Client: A tyrosine stands out on one helix of my target, a hydrolase, beside the edge of a strand. My 94-residue minibinder is meant to cover both.

The target sequence: MAKVYVVTVFDAGEYKTEPWEVIENEFEAYDYAARLNREWAAKGDHSEATVSEHEFESKFEKALKEIEAITRGLGDFNPTYDKIHKIASEALGVNENER

The starting binder: MVSKKTILEIAEYVLDQAKRERKSPRLSTFELENKDFSKFELAEVARLLIRSVGLVIHHSSDSPNFNIGPGAKLVLTPDARELLEEYIEELERS

In silico complex, binder last:
């Protein structure tokens, strides 16, 4: 699961809320939102930015999870499937002991 | 309705918590750990800090909203920490 940070803005002038940015770096997201809030406060604008954290599963992660699941337990009968399973598990960062 | 004394106490608490979490911009919500302040007081002061120093509210993906509640995290960036120190000094002088 990859993480992204969404900066969501309440626009006081239009009285609606919408996402403005999707940012991968956590500190950049906070810095951006903090700057917006200070700029709006300086102008007497009542708009506000907030940050939320979102986890998502990419197409690649979804495909790798499916490969990992299909090959689970098949390595006992075929070492090629064991290799495929290990490749998929390593790419996902999955530790079998942590399940 | 929130008194200057209450604003100072909460602002100083937020600043102290931010200093303890130097490598993390997130502060735990402090209403659960501080029985001296109501949720209303914490929310009102947090809104003042949003406007005064650029405090940021962080919500988990499970509950994204703009309400300041027990699950919200208060984030004080390094620049905002400096502004908060100035804000506290100004408030003490007034």
């Amino acid at each position: 699961m990859a993480k992204v940070y969404v900066v969501t803005v309440f626009d006081a002038g239009e009285y609606k809320t919408e996402p403005w940015e999707v940012i991968e770096n956590e500190f950049e997201a906070y810095d951006y939102a903090a700057r917006l809030n200070r700029e709006w406060a300086a102008k007497g604008d009542h708009s506000e930015a907030t940050v939320s954290e979102h986890e998502f599963e990419s197409k690649f992660e979804k495909a790798l999870k499916e490969i990992e699941a299909i090959t689970r337990g098949l390595g006992d009968f075929n070492p090629t499937y064991d290799k495929i399973h290990k490749i998929a598990s390593e790419a996902l960062g999955v530790n079998e002991n942590e399940r | 309705m929130v008194s200057k004394k209450t604003i100072l106490e909460i602002a100083e608490y937020v600043l102290d918590q931010a200093k303890r979490e130097r490598k993390s911009p997130r502060l735990s919500t402090f209403e659960l750990e501080n029985k001296d302040f109501s949720k209303f007081e914490l929310a009102e002061v947090a809104r003042l800090l949003i406007r005064s120093v650029g405090l940021v509210i962080h919500h988990s993906s499970d509950s994204p909203n703009f309400n300041i509640g027990p699950g919200a995290k208060l984030v004080l960036t390094p620049d905002a920490r400096e502004l908060l120190e100035e804000y506290i000094e100004e408030l003490e002088r007034s």

Consultant: That is the target's Tyr30. A binder loop lies across it and pairs, backbone to backbone, with target Val51, which sits in the strand between the acidic Glu48 and Glu53. Every structure and outcome here comes from prediction, with no binding measured. The residues we replace are the binder's, and the partners they touch are the target's.

Client: Take Ile57→Arg/His58→Lys, in that loop. Ile57 makes a backbone hydrogen bond with Val51, and His58 rests against Tyr30, Val51 and Glu53.

Consultant: The predicted effect is strongly positive, and this becomes the incumbent, the best design so far. Arg57 keeps the backbone bond, lies against Thr50 and forms a salt bridge with Glu48. Lys58 stays on Tyr30 and bridges to Glu53. Long, positive side chains plausibly suit this acidic strand, though the credit belongs to the pair.

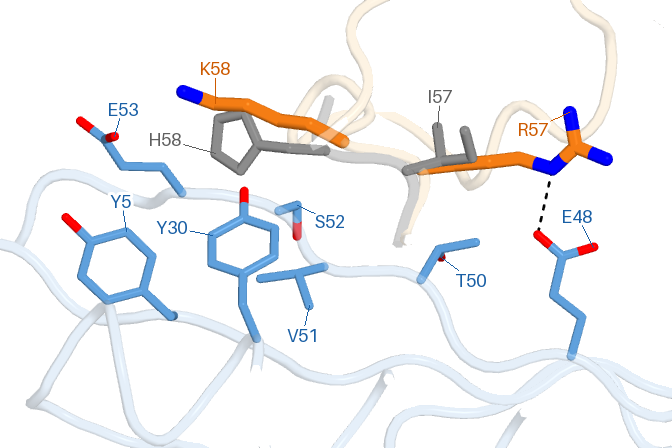
Ile57→Arg/His58→Lys, with old side chains gray, new ones orange and target residues, including Tyr30, Glu48 and Glu53, blue. Throughout, dashed lines are the polar contacts of just the one model drawn; a bond that most other predictions lack is treated as absent in the text.

Client: What about Leu27→Ile/Lys58→Arg? Leu27, in another loop, touches Glu26, Phe27 and Tyr30, while Lys58 spans Tyr30 and Glu53.

Consultant: The predicted effect is neutral, so the incumbent stays. Ile27 loses Tyr30 but holds the other partners, and Arg58 preserves both the ring contact and the salt bridge. Either basic residue seems workable at 58.

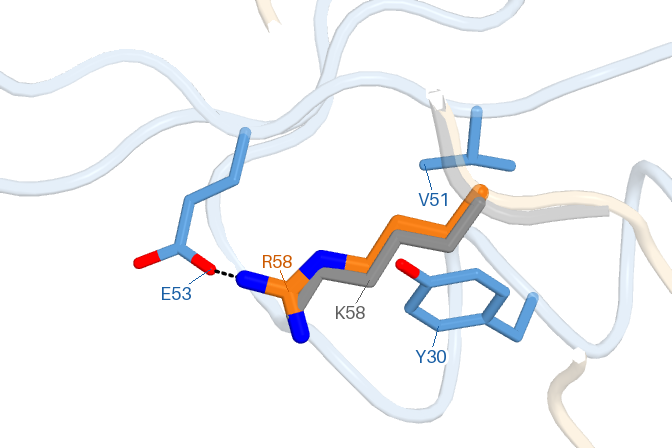
Lys58→Arg beside target Tyr30, Val51 and Glu53.

Client: Next is Arg51→Lys/Val53→His/Leu83→Gln. From the second helix, Arg51 contacts Ala41 and His46 and hydrogen-bonds to the Asp45 backbone. Val53 grazes Arg38, and Leu83, in the third helix, leans on it.

Consultant: This round is strongly negative: the prediction cannot place the binder with confidence. Lysine keeps the charge but lacks arginine's flat, multiply hydrogen-bonding head. That may matter, but so may either other replacement.

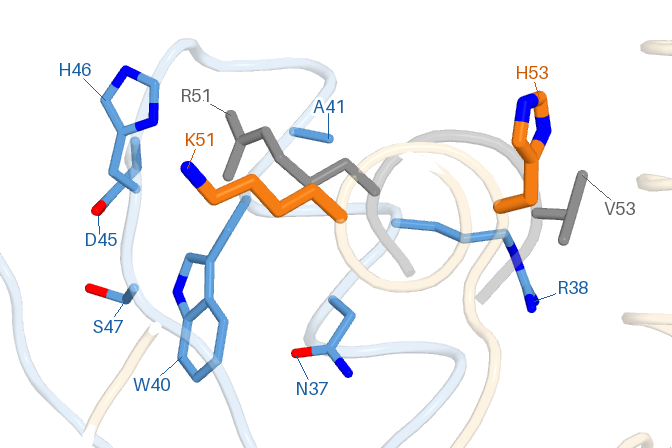
Arg51→Lys/Val53→His overlaid on the incumbent's pose, near target Arg38, Ala41 and Asp45.

Client: And Arg26→Glu/His59→Gln/Ser61→Pro, all in loops? Arg26 has no stable partner in the incumbent. His59 touches Thr50 and Ser52, with hydrogen bonds to Thr50 and the Val51 backbone. Ser61 meets His54.

Consultant: The predicted effect is positive, and all three pass into a new incumbent. Binder Glu26 just brushes Phe27, Gln59 retains the Thr50 packing and backbone bond, and Pro61 sits against His54. The contacts do not explain the gain. Proline might stiffen the loop, but nothing isolates it.

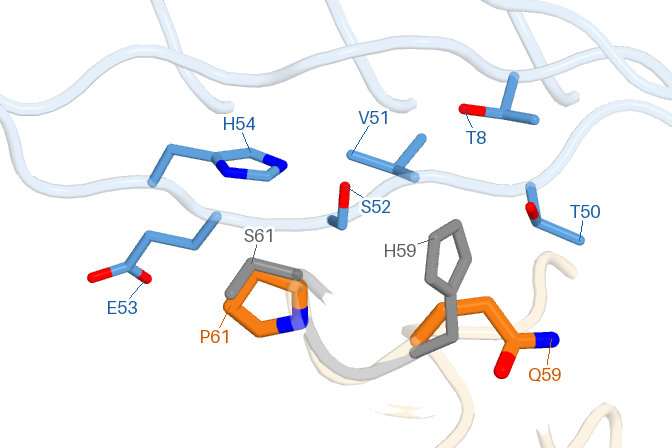
His59→Gln/Ser61→Pro along target Thr50, Val51, Ser52 and His54.

Client: How does Arg57→Gln/Lys58→His fare? Those residues make the salt bridges to Glu48 and Glu53.

Consultant: It has a negative predicted effect and is not kept. Gln57 hydrogen-bonds to Glu48 and His58 to Tyr30, but both bridges vanish, and binder Leu27 comes off the target. Neutral hydrogen bonds are probably a poor exchange for losing both charges together.

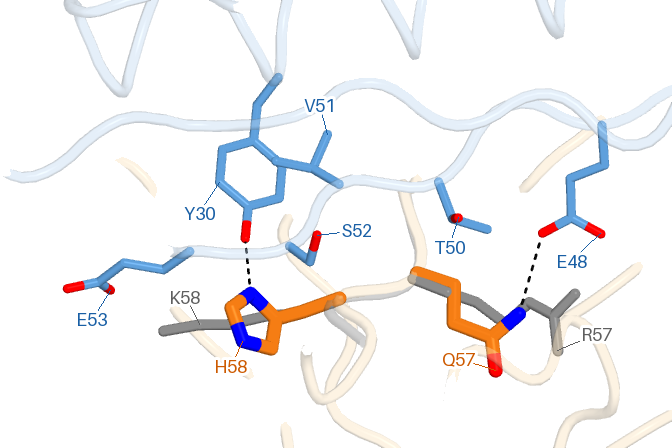
Arg57→Gln/Lys58→His with target Tyr30, Glu48 and Glu53.

Client: Consider Val56→Pro/Lys58→His. Loop residue Val56 nestles against Tyr30, Ala33 and Ala34, and Lys58 pairs with Glu53.

Consultant: Here the effect is strongly negative, with no reliable complex predicted. His58 appears in earlier designs that still dock, so suspicion falls on proline, whose ring could distort the backbone just before the strand pairing.

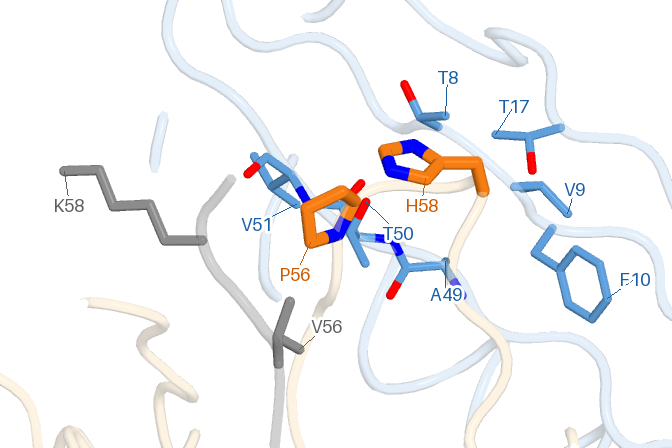
Val56→Pro/Lys58→His superimposed on the incumbent's pose, with target Ala49, Thr50 and Val51.

Client: Then Arg51→Asp/Arg57→Trp/Val75→Phe? Arg51 reaches the Asp45 backbone, Arg57 bridges to Glu48, and Val75, on a binder strand, touches Tyr30.

Consultant: The predicted effect is strongly negative, and the binder's position becomes uncertain. An acid near Asp45, a lost salt bridge and crowding by large rings are all possible causes.

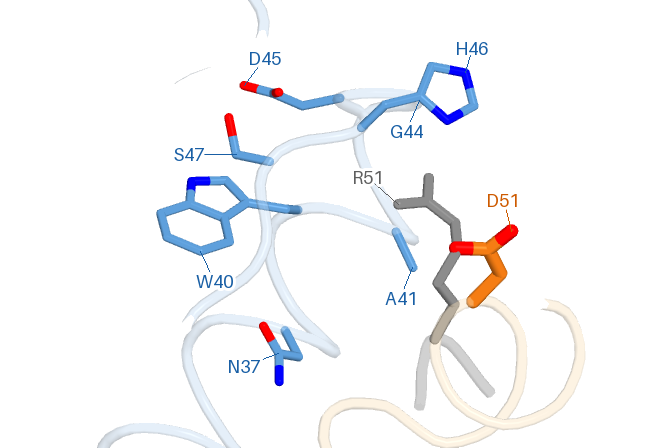
Arg51→Asp mapped onto the incumbent's pose, near target Ala41, Asp45 and His46.

Client: Suppose we take Arg51→Tyr/Gln59→Met/Phe66→Asp. Arg51 lies on Ala41 and His46, Gln59 on Thr50, and loop residue Phe66 only skims Thr17.

Consultant: No dependable arrangement emerges, and the predicted effect is strongly negative. Tyrosine cannot reproduce arginine's charge or hydrogen-bonding pattern, though the changes at 59 and 66 could also contribute.

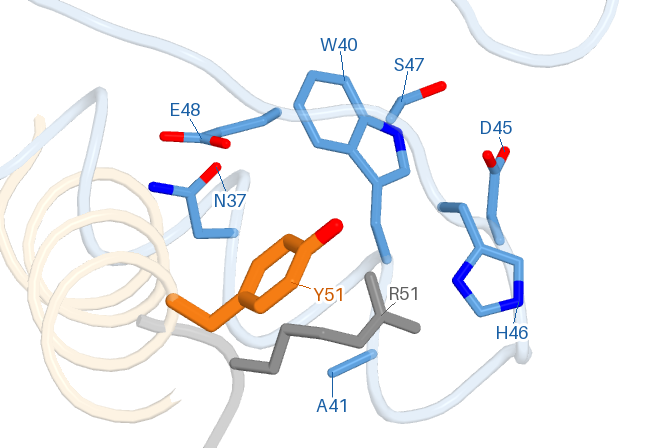
Arg51→Tyr overlaid on the incumbent's pose, with target Trp40, Ala41 and His46.

Client: What of Val56→Leu/Leu83→Tyr? Val56 sits among Tyr30, Ala33 and Ala34, and Leu83 against Arg38.

Consultant: The effect is predicted to be strongly negative. Leu56 touches the same residues, but Tyr83 finds no lasting partner, and binder Leu27 loses its hold. The bulkier side chains may push the binder away from the target helix.

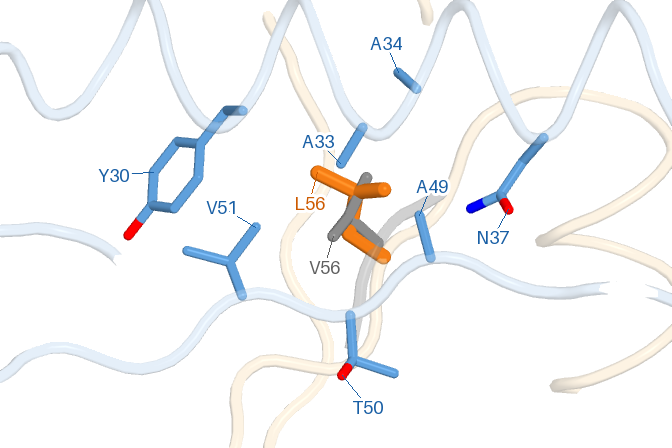
Val56→Leu facing target Tyr30, Ala33 and Ala34.

Client: Now Leu27→Val/Val56→Ile/Pro61→Ala. Leu27 covers Glu26, Phe27 and Tyr30, Val56 meets Tyr30 and the alanines, and Pro61 touches His54.

Consultant: The prediction shows a negative effect. Ile56 adds Val51, Ala61 keeps His54, and binder Thr77 gains Phe27, but Val27 reaches only Phe27. Its shorter reach, or a looser loop without proline, may outweigh the additions.

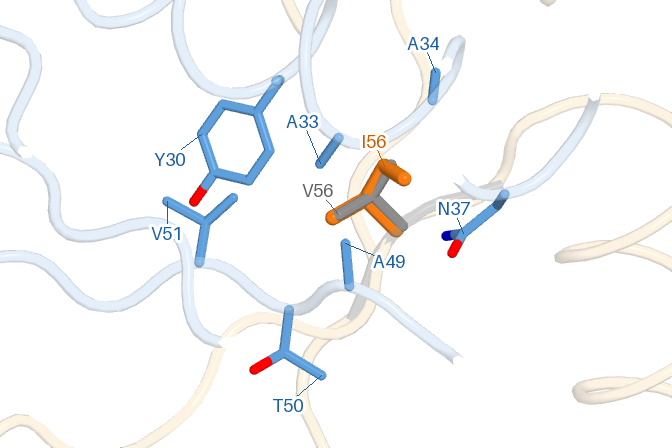
Val56→Ile among target Tyr30, Ala33, Ala34 and Val51.

Client: How about Lys58→Arg/Val75→Ile/Pro78→Asp? Lys58 and Val75 flank Tyr30, with Lys58 also bridging to Glu53. Pro78, in the third helix, rests on Phe27.

Consultant: A strongly negative effect is predicted. Arg58 and Ile75 still touch Tyr30, but the Glu53 bridge goes, Asp78 has no steady partner, and binder Leu27 slips off Tyr30. Since Arg58 is tolerated earlier, the likelier causes are extra bulk at 75 or a charge facing the Phe27 ring.

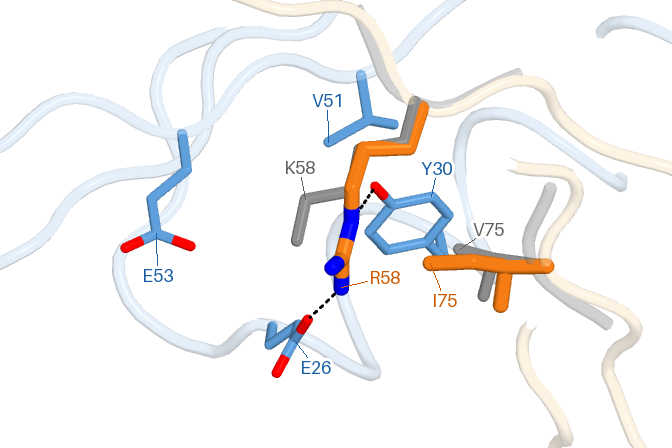
Lys58→Arg/Val75→Ile around target Tyr30 and Glu53.

Client: And Arg57→Gln/Gln59→Glu? Both old residues lie on Thr50 and bond to the Val51 backbone, and Arg57 also pairs with Glu48.

Consultant: The predicted effect is about neutral, and the incumbent stands. Gln57 gives up Glu48 and Thr50, but the backbone bonds survive, Glu59 stays on Thr50, and binder Phe66 gains Thr8, Val9 and Ala49. So the Glu48 bridge looks dispensable here, perhaps because Lys58 remains or the new packing compensates.

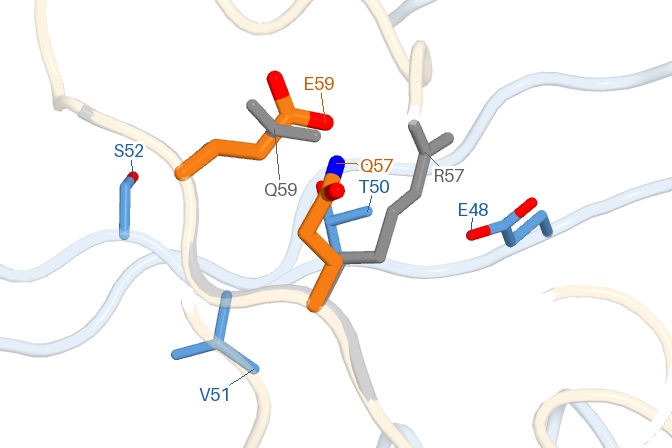
Arg57→Gln/Gln59→Glu beside target Glu48, Thr50 and Val51.

Client: Take Arg57→Leu/Val75→Met/Asp79→Gln. Arg57 engages Glu48 and Thr50, Val75 touches Tyr30, and Asp79, in the third helix, sits near the like-charged Asp31.

Consultant: That comes out strongly negative in the prediction. Gln79 removes the repulsion but hardly reaches Asp31 or Arg38. Leu57 keeps Thr50 and the backbone bond, while binder Arg47 takes over the Glu48 bridge. Met75 stays on Tyr30, yet binder Leu27 detaches, so a larger residue at 75 may disturb the packing around the ring.

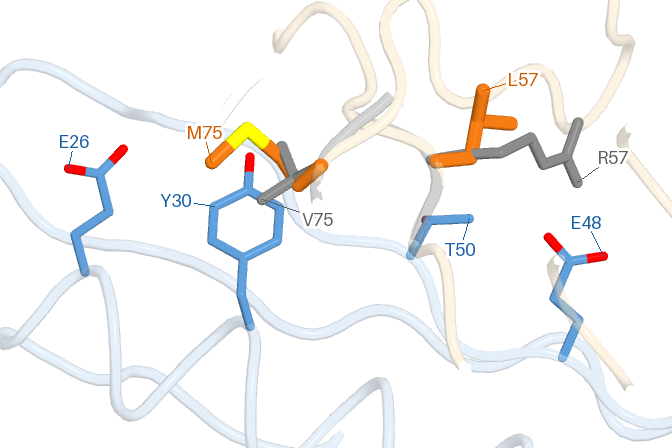
Arg57→Leu/Val75→Met with target Tyr30, Glu48 and Thr50.

Client: What happens with Ile50→His/Gln59→Ala? Ile50, in the second helix, presses against Asn37 and Glu48, and Gln59 against Thr50.

Consultant: The predicted effect is strongly negative, leaving no trustworthy placement. A polar ring may fit poorly where isoleucine sits, and alanine offers Thr50 little surface. The two cannot be separated.

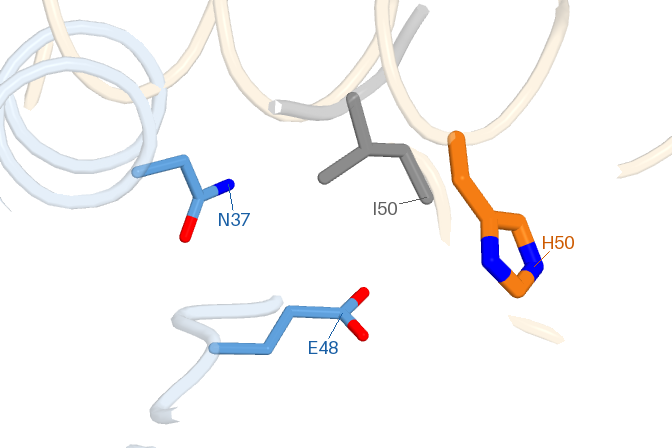
Ile50→His superimposed on the incumbent's pose, by target Asn37 and Glu48.

Client: Then Arg51→Glu/Gln59→Arg? Arg51 contacts Ala41, His46 and the Asp45 backbone, while Gln59 lies along Thr50 and Val51.

Consultant: The binder finds no convincing position, a strongly negative predicted effect. Glutamate cannot donate arginine's hydrogen bond and brings negative charge toward Asp45. Position 59 accepts histidine, glutamine and glutamate, which points toward 51 without clearing Arg59.

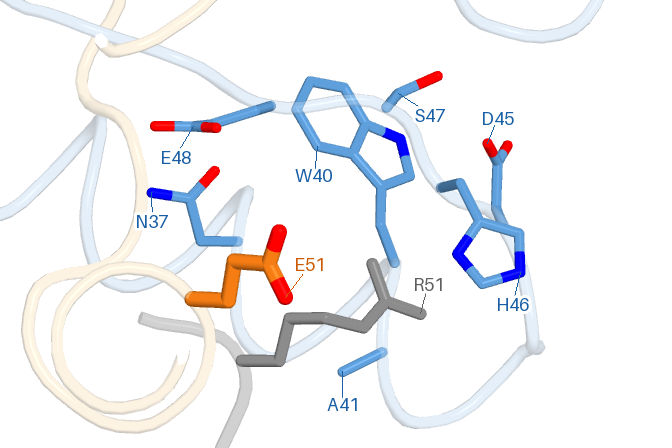
Arg51→Glu mapped onto the incumbent's pose, near target Asp45, His46 and Glu48.

Client: Consider Ile50→Asn/Arg51→His/Val56→Leu. The old residues touch Asn37 and Glu48, the patch around Ala41 and Asp45, and Tyr30 with its neighboring alanines, respectively.

Consultant: The effect is strongly negative, and the predicted docking is unreliable. Shortening 50 and 51 while enlarging 56 probably spoils the fit along the target helix, though no single replacement can be blamed.

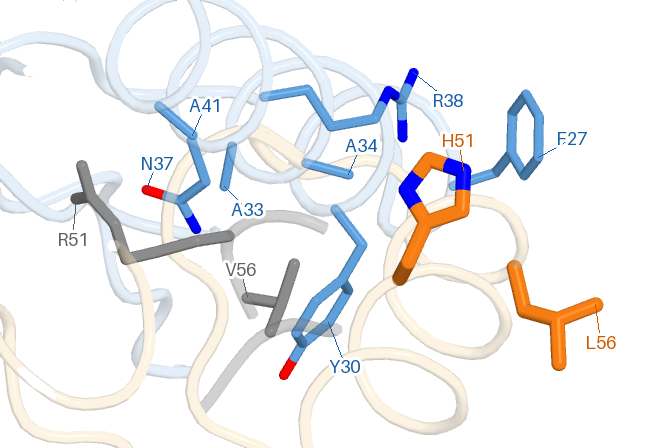
Arg51→His/Val56→Leu overlaid on the incumbent's pose, along target Tyr30, Ala34, Asn37 and Ala41.

Client: And Ile50→Ser/Val75→Ile? Ile50 contacts Asn37 and Glu48, and Val75 contacts Tyr30.

Consultant: The predicted effect is strongly negative. Ser50 loses Asn37 and scarcely reaches Glu48. Ile75 remains on Tyr30 and binder Gln59 gains a hydrogen bond to Thr50, but binder Leu27 lets go. A gap at 50, crowding at 75, or both could be responsible.

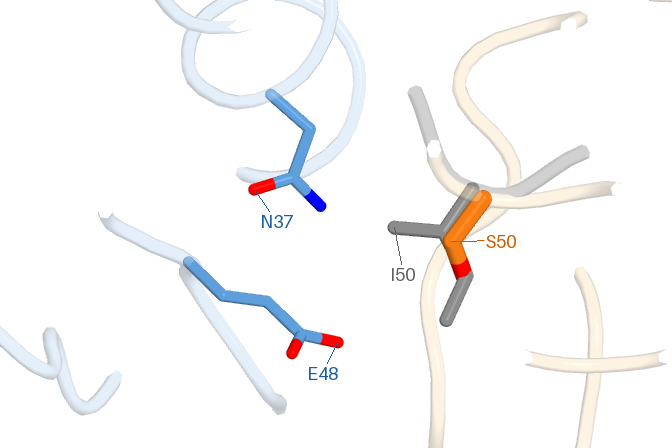
Ile50→Ser next to target Asn37 and Glu48.

Client: Which design comes out best overall?

Consultant: The incumbent from the fourth round, carrying Arg26→Glu/Ile57→Arg/His58→Lys/His59→Gln/Ser61→Pro. It is predicted to be far better than the start, with a confidently modelled interface.

Its sequence: MVSKKTILEIAEYVLDQAKRERKSPELSTFELENKDFSKFELAEVARLLIRSVGLVRKQSPDSPNFNIGPGAKLVLTPDARELLEEYIEELERS

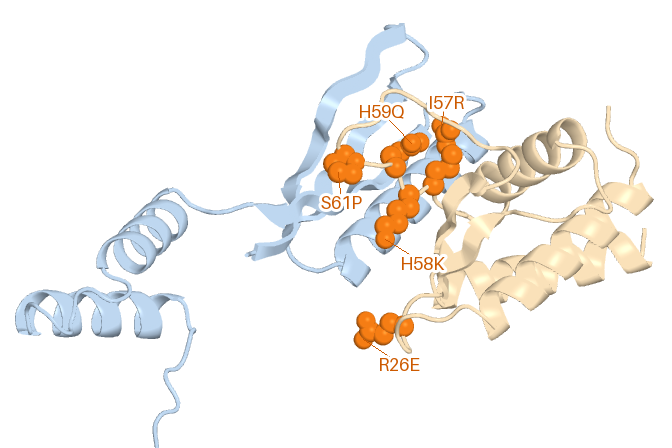
The whole final complex, with the target pale blue, the binder pale orange and side chains that differ from the start as orange spheres.

Client: So what does this target want from a binder?

Consultant: The predictions favor a loop whose residues 57 and 59 pair with the target's Val51 backbone, with lysine or arginine at 58 reaching over Tyr30 to Glu53. Arginine at 57 suits Glu48, although glutamine is tolerated alongside Glu59. Gln59 and Pro61 belong to the best combination, without individual proof.

Around target Tyr30 and Phe27, they favor compact nonpolar side chains: the binder's Val56, Val75, Pro78 and Leu27. Farther along, they favor Ile50 against Asn37, Leu83 against Arg38, and Arg51 bonding to the Asp45 backbone. Every variant without Arg51 loses its confident placement, though each also carries other replacements.

With that same caution, the predictions argue against enlarging 56 or 75, placing proline at 56, making 50 polar, putting an acid at 78, or removing the positive charges at 57 and 58 together.